User: The target is an N-acetyltransferase from Betaproteobacteria.

Target sequence: MSLHCEIRPATRDDIATIADLADRIWRTHYPGIIPAEQIDYMLAQRYSHAALLAQIEAADQWFDLALIDGKPAGFAQYYRSAPDEIKLDKLYLLPELHGKGYGSRLIYHVKKQARQLGGKTLILSVNKHNKKAISAYQHSGFVIRDSVMIDIGGGFVMDDYVMAKTL

Starting binder: SNPPSAEELESIVSDLPSEEEKKELEKAIKEGYKKAEGMSEEEREKYLQEYLAKEIKKHFPLMDYLWT

Reply: Every structure, gain, loss and tie described here is a computational estimate, not a measurement.

User: The starting binder has no reliable placement, so its S11 and A53 have no known partners. If it carried S11D/A53Q, would predicted binding get stronger?

Reply: Yes, it is predicted to get much stronger. In helix 1, D11 meets target Y108 and forms salt bridges with K111 and R115. In helix 3, Q53 lies against target Y102 and hydrogen-bonds to R105 and the K100 backbone. Both may help anchor the binder. This mutant becomes the parent sequence.

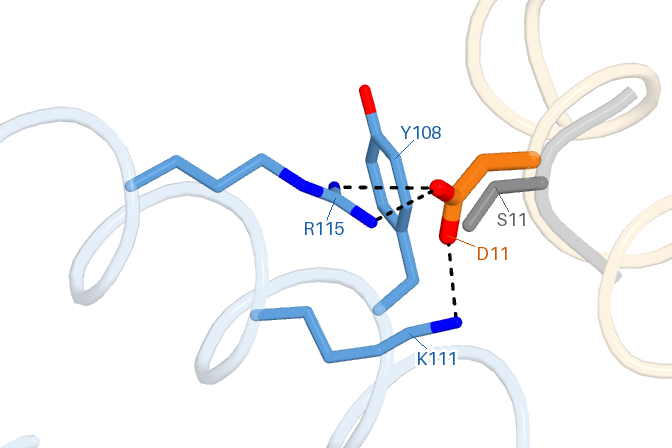
S11D, old side chain gray and new orange, with target Y108, K111 and R115 in blue. Each close-up shows one of several predicted models, with close polar atoms joined by dashes; the text follows the consensus of the predictions, so the two can differ.

User: E21, in helix 2, grazes target H139, while loop residue F60 rests against H139 and S140. Can E21N/F60I out-bind the parent sequence?

Reply: No, it is predicted to fall far short. N21 has no lasting contact, I60 only skims those two residues, and binder P17 and H59 lose hold of H139. Loosening this patch probably hurts, though either swap could be responsible.

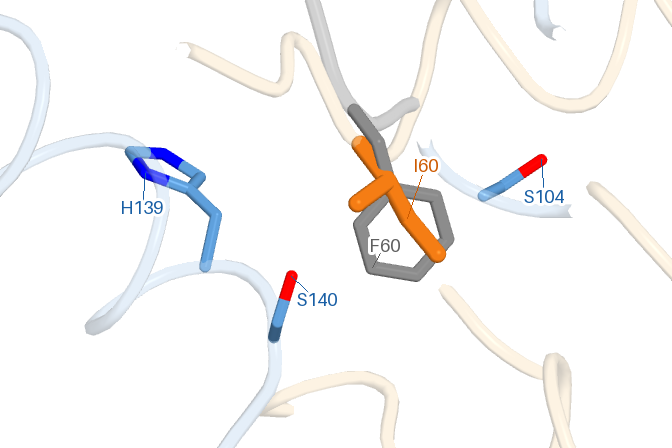
F60I with target S104, H139 and S140.

User: E50, in helix 3, contacts target L3. Predict the effect of E50D on complex formation.

Reply: It is predicted to be essentially unaffected. The shorter D50 shifts to target S2 and hydrogen-bonds to its backbone, apparently an even trade. The parent sequence keeps E50.

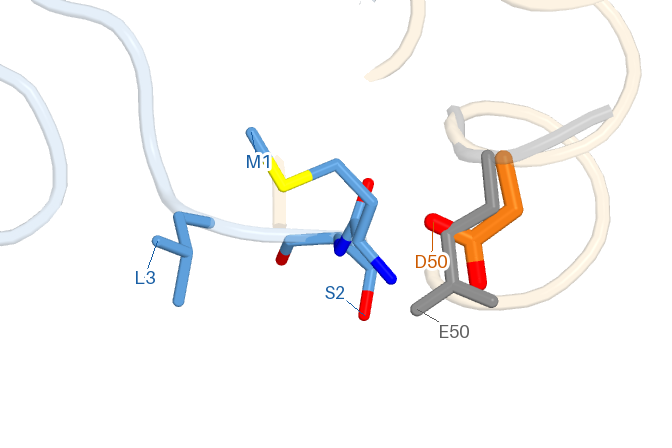
E50D with target M1, S2 and L3.

User: E8, in helix 1, forms a salt bridge with target R105 and touches Y108, while binder F60 meets H139 and S140. Does E8R/F60M outperform the parent sequence?

Reply: No, it underperforms badly in the predictions, with no dependable binding position. Arginine may be repelled by target R105, but the effect of F60M cannot be separated out.

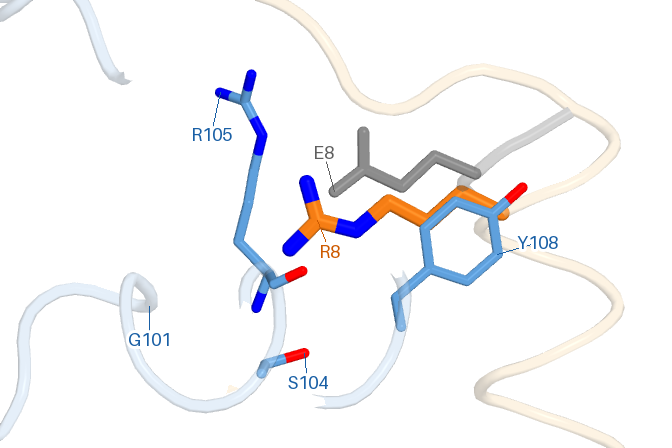
E8R with target S104, R105 and Y108.

User: Loop residue L62 contacts target K132 and A136, and binder E8 pairs with R105. With E8F/L62E, would the complex be more or less stable?

Reply: Much less stable, as modelled. F8 lies against target S104, R105 and Y108 without a salt bridge, and E62 only brushes K132, S135 and A136. Both binder ends gain contacts, but its Q53 loses target Y102 and R105. Lost charge pairing and poorer loop packing may both contribute.

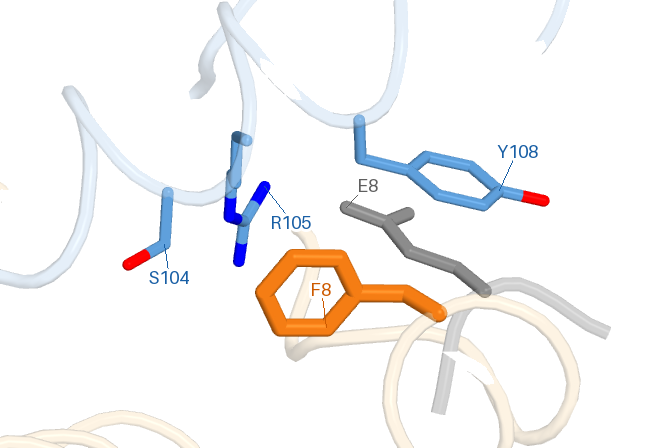
E8F with target S104, R105 and Y108.

User: In the binder's loops, P3 grazes target R105, and M63 sits against G103 and S104. What's the verdict on P3E/M63L?

Reply: Unfavourable, with far weaker predicted binding and no credible docked arrangement. Losing proline may loosen the backbone, or branched leucine may fit poorly, but no contacts are available to decide.

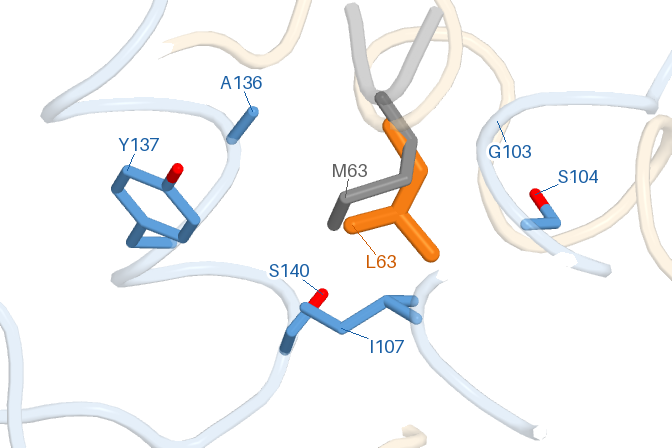
M63L with target G103, S104, I107 and Y137.

User: Loop residue N2 touches target H4 and hydrogen-bonds with C5 and R105, while binder D11 pairs with K111 and R115. Would N2Y/D11E strengthen binding?

Reply: No, binding is expected to weaken sharply, and the mutant cannot be placed reliably. Tyrosine's bulk or glutamate's extra length might disrupt closely spaced polar contacts.

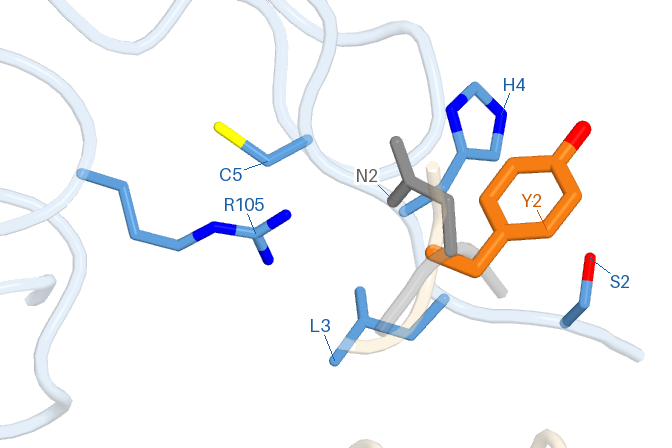
N2Y with target H4, C5 and R105.

User: Can E8W alone, replacing the glutamate beside target R105 and Y108, out-bind the parent sequence?

Reply: No, its computed binding falls far short, with no settled position on the target. This single swap shows that position 8 matters, probably because a large, neutral ring cannot replace the pairing with R105.

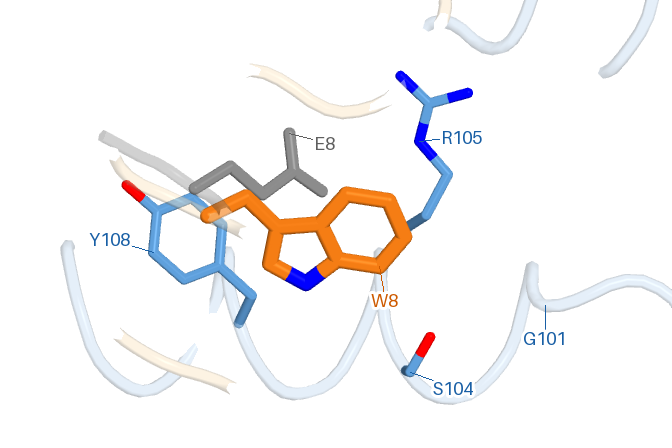
E8W with target S104, R105 and Y108.

User: Binder D11 touches target Y108 and bridges K111 and R115. Predict how the reversion D11S affects complex formation.

Reply: It is predicted to be strongly disfavoured. S11 still touches target Y108 and hydrogen-bonds to K111, and binder L66 gains contact with A133 and A136, but the salt bridges vanish. Neutral hydrogen bonding appears a poor substitute for negative charge here.

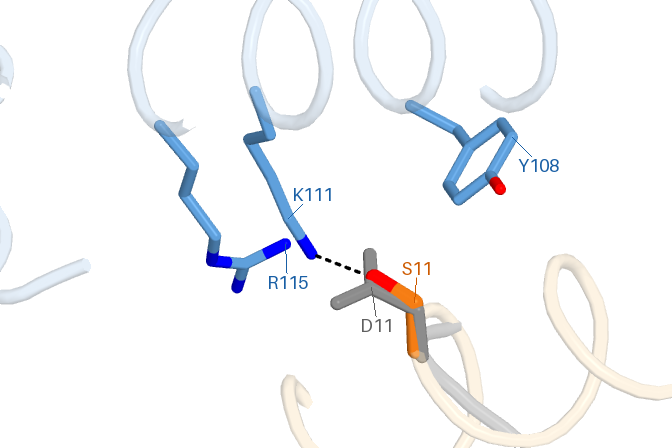
D11S with target Y108, K111 and R115.

User: Loop residue Y65 leans on target H98, and binder D11 holds those salt bridges. Does D11W/Y65W outperform the parent sequence?

Reply: No, it is predicted to do far worse, and no trustworthy complex emerges. Losing aspartate could be enough, given D11S, so this says little about tryptophan at 65.

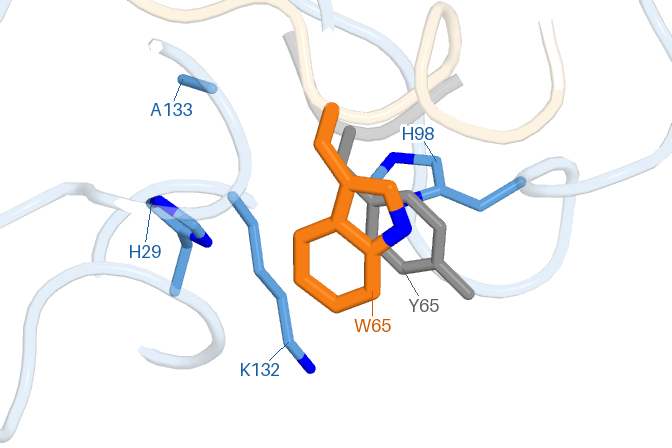
Y65W with target H29, H98 and K132.

User: K57, in helix 3, touches target G99, and binder L62 meets K132 and A136. Would K57H/L62Y make the complex more or less stable?

Reply: More stable, by prediction. H57 stays against target G99, and Y62 rests on A136. Binder T68 gains a backbone hydrogen bond to target Y30, while binder D64 stops packing against G101. An aromatic ring may suit the target helix, or removing lysine may ease repulsion near target K100, but neither swap is isolated. Both enter the parent sequence.

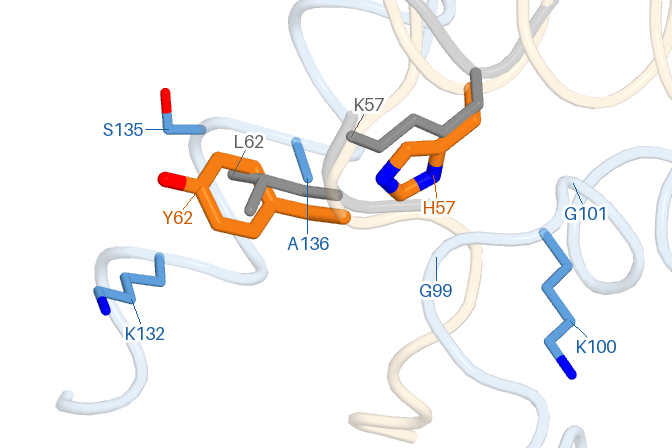
K57H/L62Y with target G99, K100, K132 and A136.

User: E7, in helix 1, skims target Y108. Binder Q53 contacts Y102 and hydrogen-bonds to K100 and R105. What's the verdict on E7V/Q53W?

Reply: Unfavourable: modelled binding is much weaker. V7 has no persistent partner, and W53 lies against target S104 and R105 without glutamine's hydrogen bonds. Binder N2 also loses target H4 and C5, though binder S1 and E8 gain contacts. The missing hydrogen bonds are a plausible cause, but E7V may contribute.

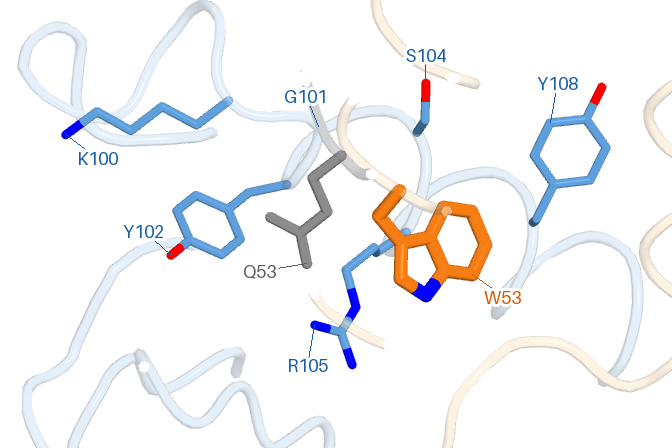
Q53W with target K100, Y102, S104 and R105.

User: D15, in helix 1, forms salt bridges with target K111 and K165. Loop residue D64 contacts target L93 and H98 and hydrogen-bonds to the backbone of G99, K100, G101 and G103. Would D15E/D64S strengthen binding?

Reply: No, predicted binding weakens greatly, leaving the binder's position uncertain. Aspartate suits a loop lined with backbone NH groups, and serine probably cannot engage them as well. Lengthening residue 15 may also disturb its charge pairing.

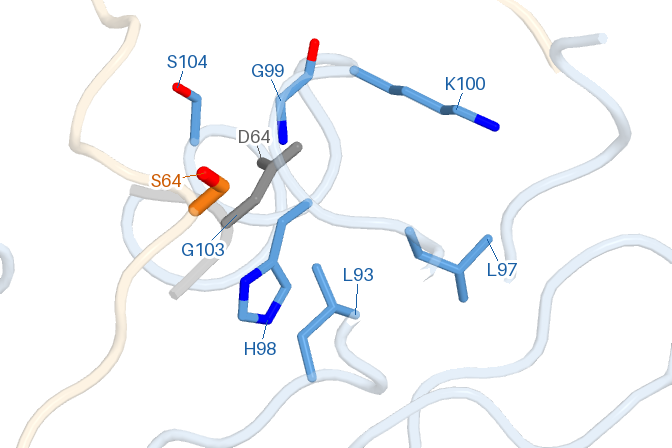
D64S with target H98, G99, K100 and G103.

User: In the current parent sequence, M63 touches target I107. Can M63W out-bind it?

Reply: Yes, the prediction says it can. W63 keeps target I107 and reaches G103, Y137 and F142, suggesting that its broad ring fills a hydrophobic pocket more fully. Binder Q53 and H57 gain contact with target G101, and binder Y62 hydrogen-bonds to the A136 backbone, while binder H59, F60 and D64 give up some contacts. W63 joins the parent sequence.

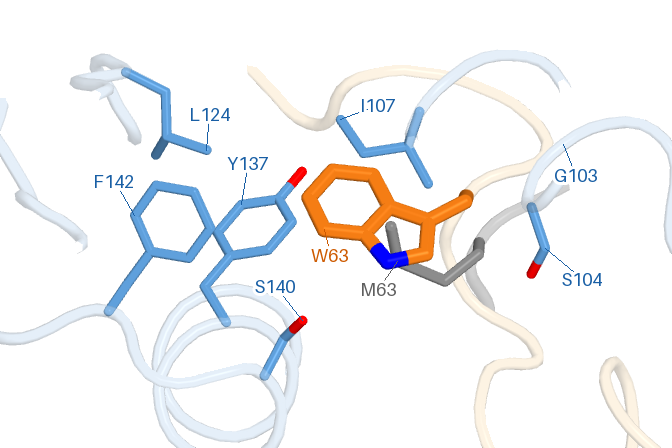
M63W with target G103, I107, Y137 and F142.

User: K46, in helix 3, rests against target M1. Predict the effect of K46V on complex formation.

Reply: Little change is predicted. V46 lightly touches target M1 and L3, and binder S1 gains a backbone hydrogen bond with target S2. Lysine's contact appears dispensable, but the swap is not carried forward.

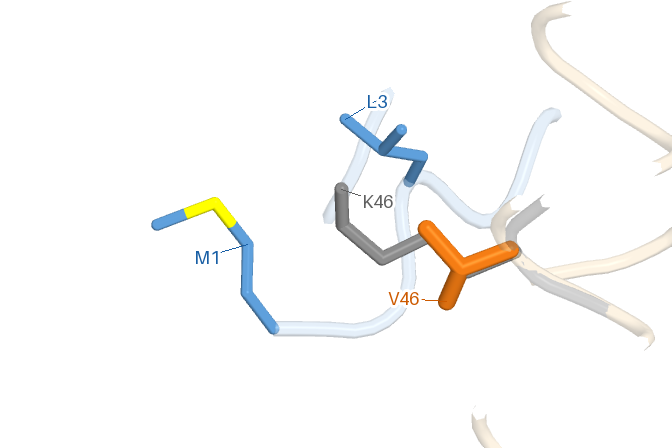
K46V with target M1 and L3.

User: Binder E8 still engages target R105 and Y108, and loop residue P17 meets H139. Does E8D/P17L outperform the parent sequence?

Reply: No, it is expected to bind far worse, and it has no convincing placement. Aspartate keeps the charge but may lack the reach, while losing proline may loosen the loop. Either could explain the drop.

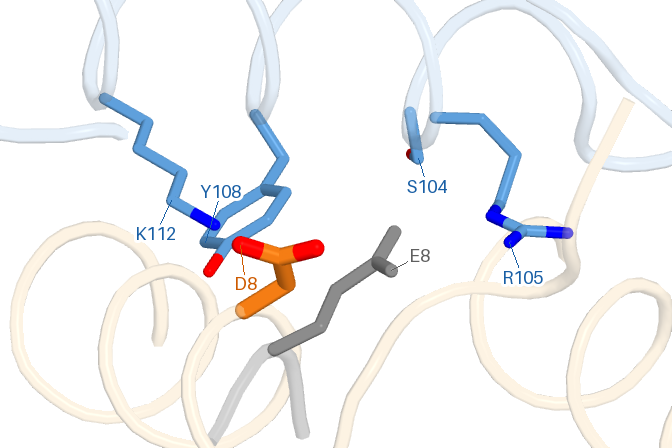
E8D, laid onto the parent sequence's pose, with target R105, Y108 and K112.

User: Which design comes out best overall, and what does this target want from a binder?

Reply: The best carries S11D/A53Q/K57H/L62Y/M63W, with a confidently modelled interface and far better predicted binding than the start.

Its sequence: SNPPSAEELEDIVSDLPSEEEKKELEKAIKEGYKKAEGMSEEEREKYLQEYLQKEIHKHFPYWDYLWT

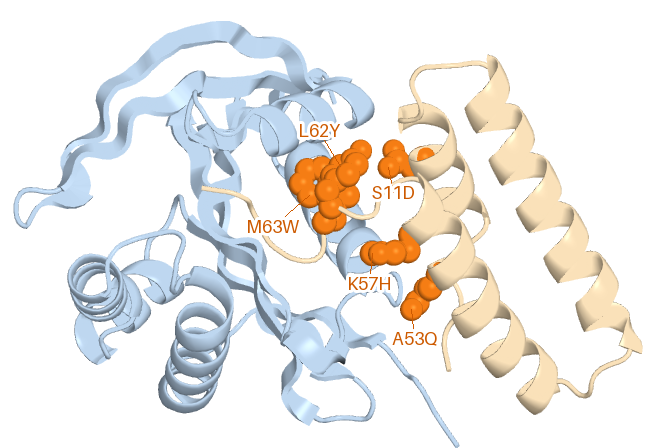
The whole final complex, target pale blue and binder pale orange, with side chains that differ from the start as orange spheres.

The predictions favour acidic residues along binder helix 1: E8 for target R105, D11 for K111 and R115, and D15 for K111 and K165. Single swaps support the first two. In helix 3, polar Q53 supplies hydrogen bonds and H57 lies against target G99 and G101, while positions 46 and 50 tolerate the swaps tried.

In the binder's tail, they favour a large aromatic at 63, against target I107, Y137 and F142. Binder Y62 meets target A136, Y137 and S140, though its benefit is seen only together with H57. Binder D64 hydrogen-bonds to the target's backbone, and Y65, L66 and W67 extend the hydrophobic packing.

The predictions argue most directly against tryptophan at 8 and serine at 11, both of which remove a charge. More tentatively, since the evidence comes from paired swaps, they discourage changing the length of the acids at 8, 11 and 15, replacing F60, putting a negative charge at 62, or giving up the hydrogen bonds of Q53 and D64.